# Nanobody substitutions against a PepSY domain-containing protein

A glutamate on a strand of the target, a PepSY domain-containing protein, accepts hydrogen bonds from both side chain and backbone in the starting nanobody's CDR2. All structures and binding effects described here come from calculation rather than experiment.

Target: MSFTHAANETSSIRTPAGQSLSLGDSYADMQSRMHLSPSSMITHELQEGKNRYLAMDYTYEVENMLYTITIVNDRVKKIEWLNTDQDMQTKITKQ

Starting nanobody: EVQLVESGGGVVQPGGSLRLSCVASRIDYILLVTAWYRQTPGNQRDWLATITIGGRTRYADSVKGRFTVSRDNAKNTVYLQMNSLRPEDTALYYCRDLVNDYWGQGTLVTVSS

Predicted starting complex, target first:
Amino acid sequence: MSFTHAANETSSIRTPAGQSLSLGDSYADMQSRMHLSPSSMITHELQEGKNRYLAMDYTYEVENMLYTITIVNDRVKKIEWLNTDQDMQTKITKQ
Amino acid sequence: EVQLVESGGGVVQPGGSLRLSCVASRIDYILLVTAWYRQTPGNQRDWLATITIGGRTRYADSVKGRFTVSRDNAKNTVYLQMNSLRPEDTALYYCRDLVNDYWGQGTLVTVSS
Repeated sequence: MSFTHAANETSSIRTPAGQSLSLGDSYADMQSRMHLSPSSMITHELQEGKNRYLAMDYTYEVENMLYTITIVNDRVKKIEWLNTDQDMQTKITKQ
Repeated sequence: EVQLVESGGGVVQPGGSLRLSCVASRIDYILLVTAWYRQTPGNQRDWLATITIGGRTRYADSVKGRFTVSRDNAKNTVYLQMNSLRPEDTALYYCRDLVNDYWGQGTLVTVSS
């Protein structure tokens, strides 16, 4: 369990090519619309209730944005993003 | 759960060099975005450098030209190379995983004669 920041979860993003990528889109849609090779591919088991699924996390780095798109059964199941420049904000926080 | 582990701290003379390492406690946890911080007593943790899995780096102005962050993908390890060390660099050094906000316990660097 995280007690602070984690990657943000969303239902859609605007890709680098200016198109939309959303939950339920196919792997082929992701590949063509991201128009990049992923920086990382990680296989893991995703559990929902008693069901277990093979999931593949594809991570794309676009400038300061990191997108992780989880594919299950050839469909986008989850989309996460992180602004890697957001870390600079913790330097200016005072208490 | 995952913890980060820093290593490589120690005592060095001014002008010396030291390389710190950061790994995850679980072999299957890939470090996607990792940052280095340091902290002196009574102060907040100061950001130093960030590296992404794609190799994009950013540095605080205070350490540009002296510190280099790097990674070895085969070992899933992130490094901080510290050169031209000064007494002011004496601190507890932390790595932080920015994706899930995991921290290590820190490794102490002491720069003194």

Numbering runs sequentially along each chain, without an antibody scheme. The glutamate is target E61, and the site also includes a short helix (D85 to M88) and an N-terminal loop. The starting design is the first lead.

## 1. R56->H and D101->W

In CDR2, R56 forms a salt bridge with target D85 and rests against E63 and N64; in CDR3, D101 grazes target S2 and T4. The pair is predicted to weaken binding. The variant cannot be placed reliably, and neither substitution can be blamed alone.

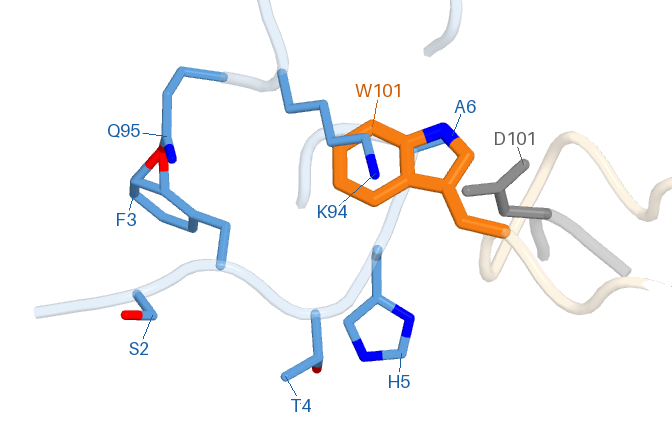
D101->W near target S2 to A6, with the old side chain gray, the new one orange and target residues blue. Here and below, any dashes link polar atoms that lie close in one sampled model; the text follows the consensus of the predictions, so the two can differ.

## 2. V33->S and R96->K

V33 in CDR1 lies against target L66 and T84, while R96 in CDR3 brushes D87 and T90. The result is a predicted loss, with an uncertain binding geometry. Serine may suit the partly nonpolar patch poorly, though lysine could also contribute.

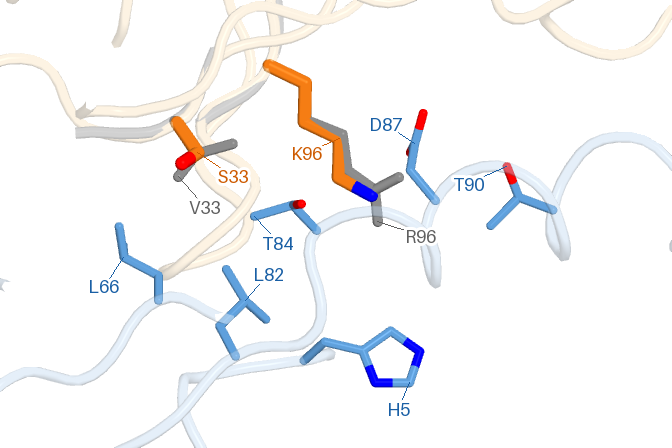
V33->S and R96->K overlaid on the earlier pose, near target L66, T84 and D87.

## 3. T52->M and R58->Y

Both positions are in CDR2, where T52 hydrogen-bonds to target E61 and R58 pairs with D85. Predicted affinity decreases, and no dependable pose emerges. Removing a hydroxyl and a positive charge plausibly leaves both carboxylates less well partnered.

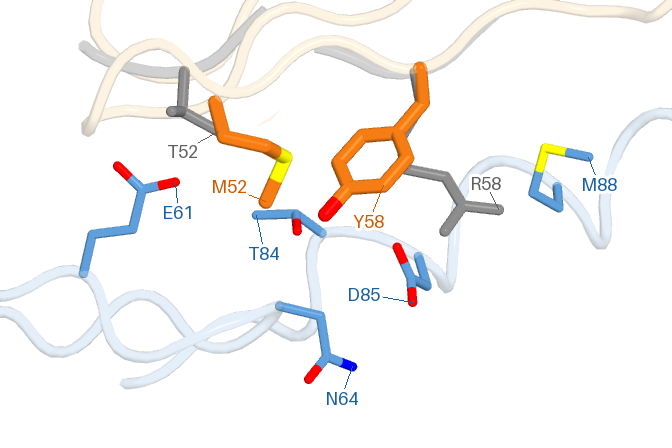
T52->M and R58->Y overlaid on the earlier pose, near target E61 and D85.

## 4. I53->L

I53 in CDR2 makes only slight contact with target S39 and S40. Leucine is disfavored by the calculation and leaves the pose uncertain. The sparse contacts do not explain this result.

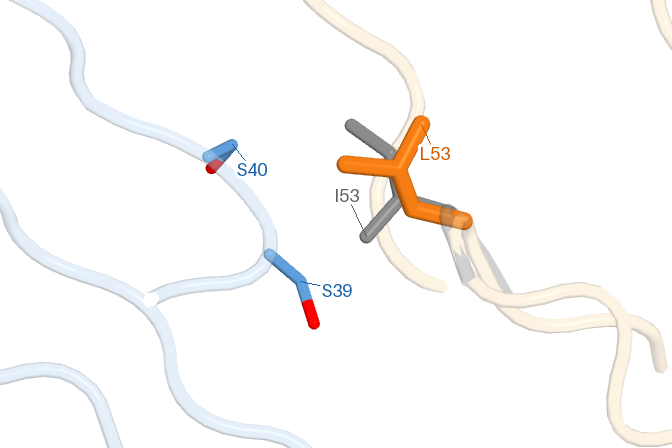
I53->L beside target S39 and S40.

## 5. T52->G and R58->T

This step puts smaller residues at the positions that engage target E61 and D85. It is predicted to diminish binding, again without a trustworthy pose. Since both larger and smaller replacements fare poorly, the lost polar interactions are a likelier cause than size.

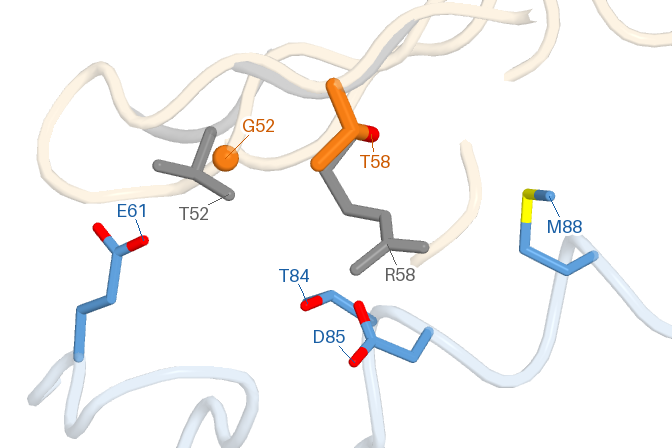
T52->G and R58->T overlaid on the earlier pose, near target E61 and D85.

## 6. L98->S

L98 in CDR3 only skims target L82. Serine is predicted to strengthen binding, and the variant becomes the current lead.

S98 hydrogen-bonds to target D87. Binder L32 and A35 gain contact with target L66 and D87, respectively, and R58 moves its packing from D85 to M88 while keeping its salt bridge. A small polar side chain probably suits the edge of the acidic helix better than an underused leucine.

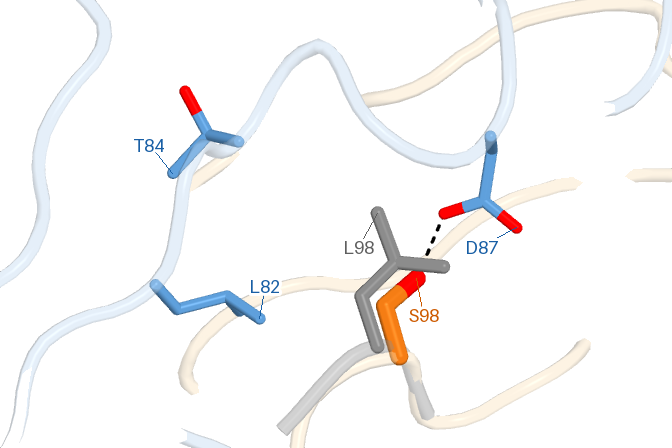
L98->S among target L82, T84 and D87.

## 7. R56->Y

R56 spans target E63, N64 and D85. Tyrosine gives a predicted loss. Y56 retains only the N64 contact, and binder L32 leaves target L66. A rigid, neutral ring likely matches this acidic region less well than a flexible cation.

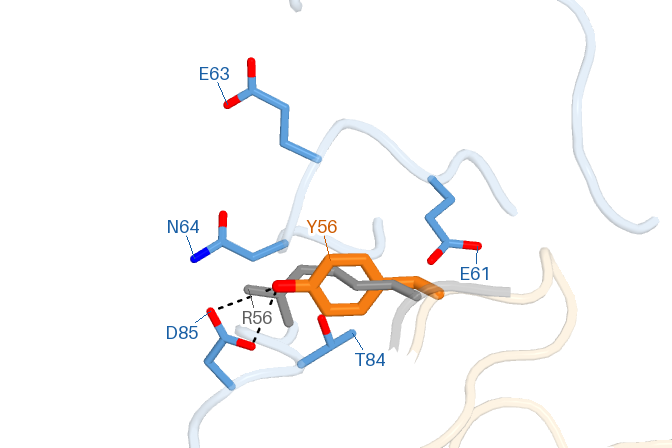
R56->Y near target E63, N64 and D85.

## 8. I53->V and R58->L

I53 sits loosely by target S39, S40 and E61, while R58 pairs with D85 and leans on M88. Predicted affinity decreases sharply, and the pose is unresolved. Leucine cannot form the salt bridge, although valine may share responsibility.

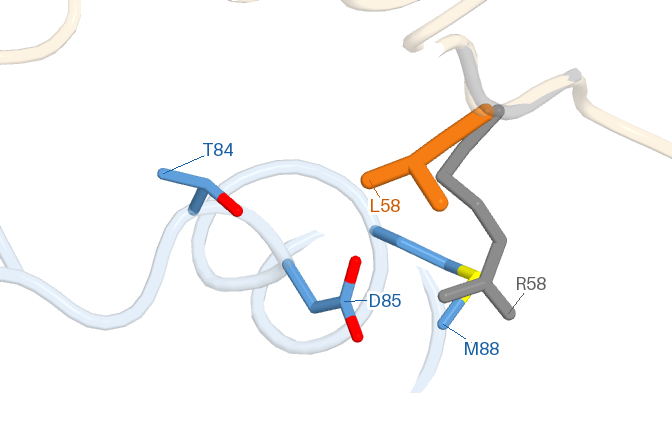
R58->L overlaid on the earlier pose, near target D85 and M88.

## 9. R56->S and R58->K

Both arginines form salt bridges with target D85. The combination is predicted to weaken binding.

K58 keeps its bridge, but S56 merely grazes target E61. Binder I53 settles against target S40, and L32 loses L66. The shortened reach at position 56 is a plausible cause, though it is not tested alone.

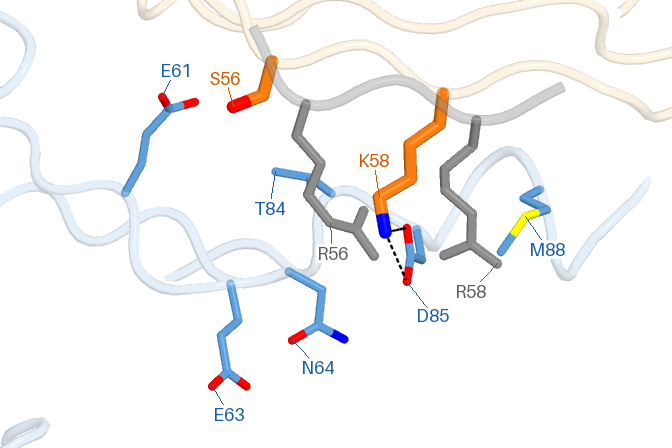
R56->S and R58->K near target E61, E63 and D85.

## 10. N100->V

N100 in CDR3 lightly contacts target A6. Valine is disfavored by the calculation and makes no persistent target contact. So small a change at the interface offers little explanation.

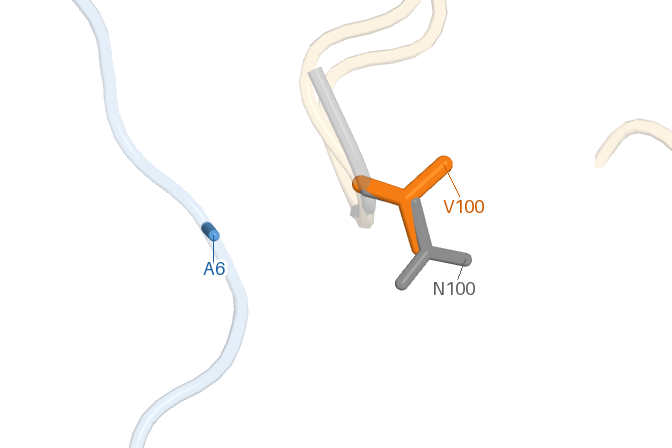
N100->V beside target A6.

## 11. R58->F

This step alters only R58, the partner of target D85 and M88. The predicted loss is large, and no credible pose remains. Phenylalanine could in principle pack against methionine but cannot pair with aspartate, which suggests that charge matters here.

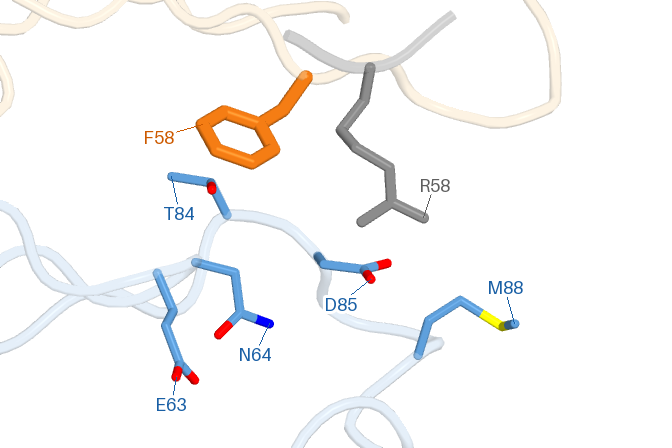
R58->F near target T84, D85 and M88.

## 12. A35->K and T50->S

A35 in CDR1 rests against target D87, and T50 in CDR2 lies at the fringe of T84 and D87. The pair is predicted to diminish binding greatly, and the variant has no reliable placement. Despite the nearby negative charge, lysine may be too large for this space; serine's share is unknown.

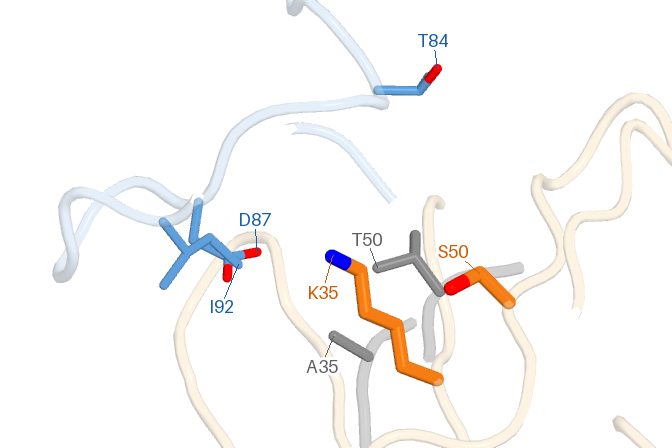
A35->K and T50->S near target T84, D87 and I92.

## 13. V99->K and D101->N

In the current lead, V99 in CDR3 only brushes target A6, A7, L66 and L82, and D101 has no lasting contact. Predicted affinity increases, and both substitutions are carried forward.

K99 forms a salt bridge with target E80, lies along T68 and makes a backbone-to-backbone hydrogen bond with A7. N101 meets target A6, and binder R96 now engages T4, the H5 backbone and Q86. The L32 contact with target L66 and the A35 contact with D87 disappear. Both changes make CDR3 more positive, which probably suits this acidic surface, but their effects cannot be separated.

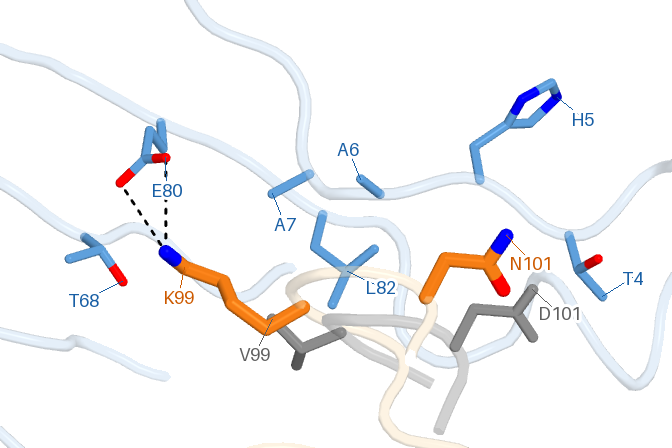
V99->K and D101->N near target A6, A7, T68 and E80.

## 14. G54->T and R56->K

G54 in CDR2 hydrogen-bonds to target E61 through its backbone. R56 contacts E63 and N64, hydrogen-bonds to T84 and pairs with D85. The pair is predicted to boost binding and enters the current lead.

T54 keeps the backbone bond and adds a side-chain hydrogen bond and packing with E61. K56 bonds to T84 and the E63 backbone, giving up the D85 bridge. Binder A35 regains target D87, while V33 loses L82. Fuller engagement of E61 may explain the gain, though lysine could also help.

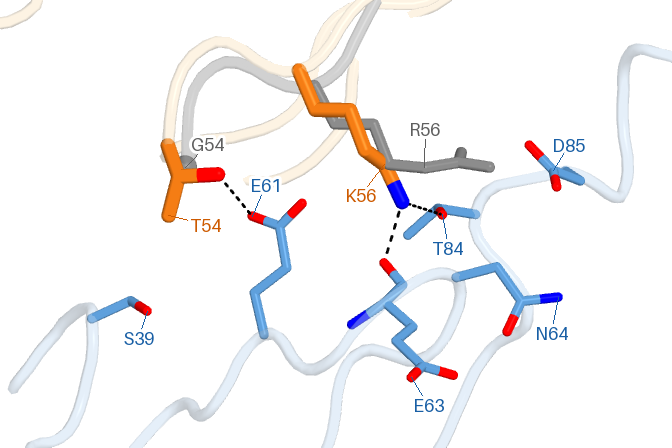
G54->T and R56->K near target E61, E63, T84 and D85.

## 15. S98->A and N100->E

S98 now rests on target L82, and N100 remains marginal at A6. The calculation strongly disfavors the pair.

A98 keeps L82 and gains a backbone hydrogen bond with target A6, while E100 grazes H5. The nanobody shifts: A35 and framework Y37 lose target D87, Y37 bonds to the M88 backbone instead, and V33 meets L66 and M88. These new contacts apparently fail to compensate for releasing D87.

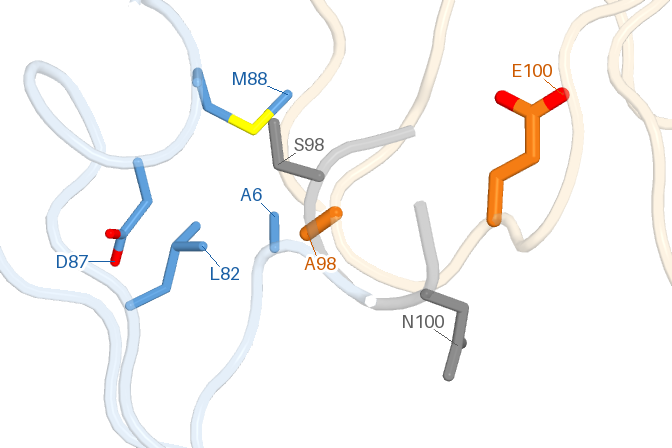
S98->A and N100->E near target A6, L82 and D87.

## 16. N100->M

Here N100, with its faint contact to target A6, changes alone. Predicted affinity falls steeply. M100 skims target F3 and H5, and the nanobody shifts as in step 15, with A35 and Y37 again losing D87. Every replacement tried at this position accompanies a predicted loss, so asparagine may help shape CDR3.

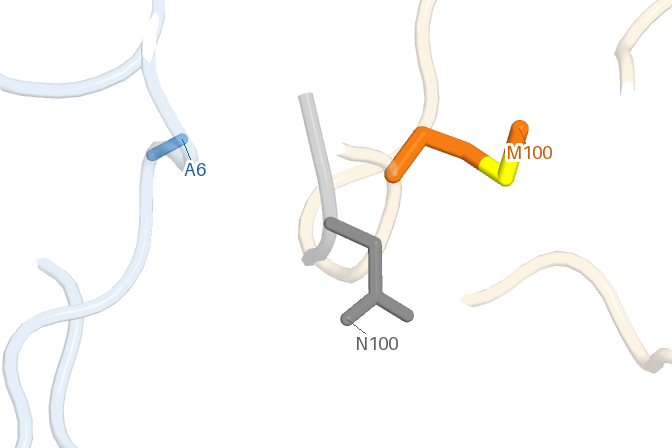
N100->M beside target A6.

## 17. R96->K and S98->G

R96 contacts target T4, hydrogen-bonds to Q86 and forms a salt bridge with D87; S98 lies against L82. The outcome is a large predicted loss.

K96 preserves T4 and D87 but not Q86, and G98 makes only glancing contacts. Binder K56 loses its bond to target T84, while V33 gains L66 and N101 bonds to the T4 backbone. The missing guanidinium group, a more flexible loop, or both could be responsible.

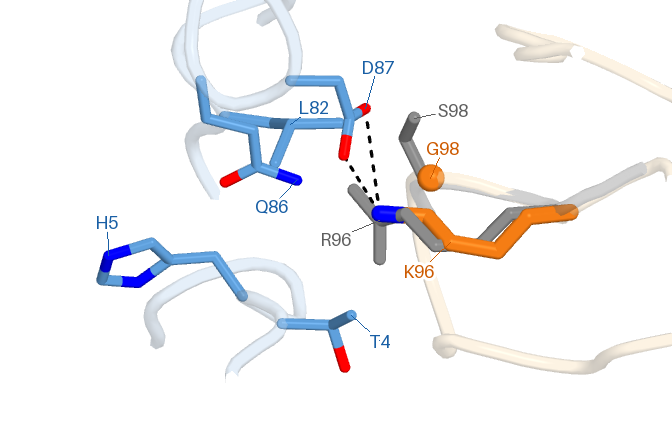
R96->K and S98->G near target T4, L82, Q86 and D87.

## 18. V33->S

V33 sits against target T84 in the current lead. Serine alone is predicted to weaken binding severely and leaves the pose undetermined. Consistent with step 2, the position appears to need valine's nonpolar bulk.

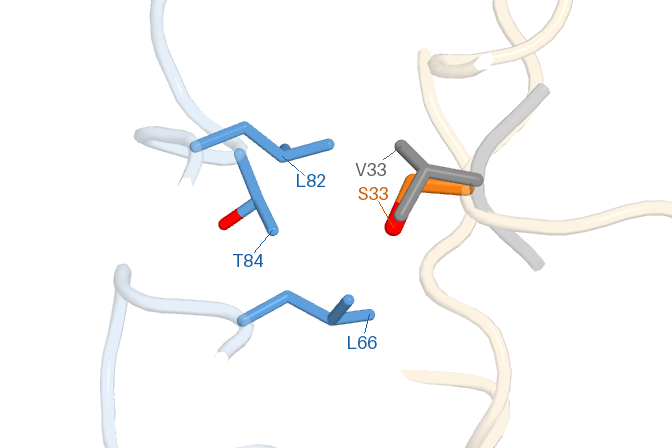
V33->S overlaid on the earlier pose, near target L66, L82 and T84.

## Final design and target preferences

The best design is the lead from step 14, carrying G54->T, R56->K, L98->S, V99->K and D101->N. Its interface is modelled with confidence, and its predicted binding is far stronger than that of the start.

Final nanobody: EVQLVESGGGVVQPGGSLRLSCVASRIDYILLVTAWYRQTPGNQRDWLATITITGKTRYADSVKGRFTVSRDNAKNTVYLQMNSLRPEDTALYYCRDSKNNYWGQGTLVTVSS

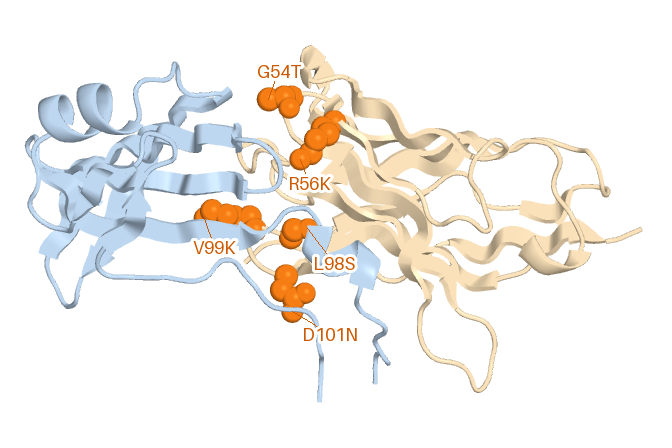
The final complex, with the target pale blue, the binder pale orange and side chains that differ from the start as orange spheres.

The predictions favor a binder that meets the target's acidic residues with well-placed donors and positive charges. In CDR2, threonines at 52 and 54 serve target E61, a flexible cation at 56 reaches E63 and T84, and R58 pairs with D85. In CDR3, R96 engages target Q86 and D87, K99 reaches E80, a small polar residue suits 98, and neutral N101 lies along the N-terminal loop. Support for several of these comes only from paired substitutions.

Close packing completes the modelled interface: binder I30 on target I42, V33 on T84, A35 and Y37 on D87, and W47 on D87 and M88. The calculations argue against neutral residues at 56 or 58, serine at 33 and probably bulk at 35. They also disfavor the replacements tried for I53 and N100, even though these residues make little direct contact with the target.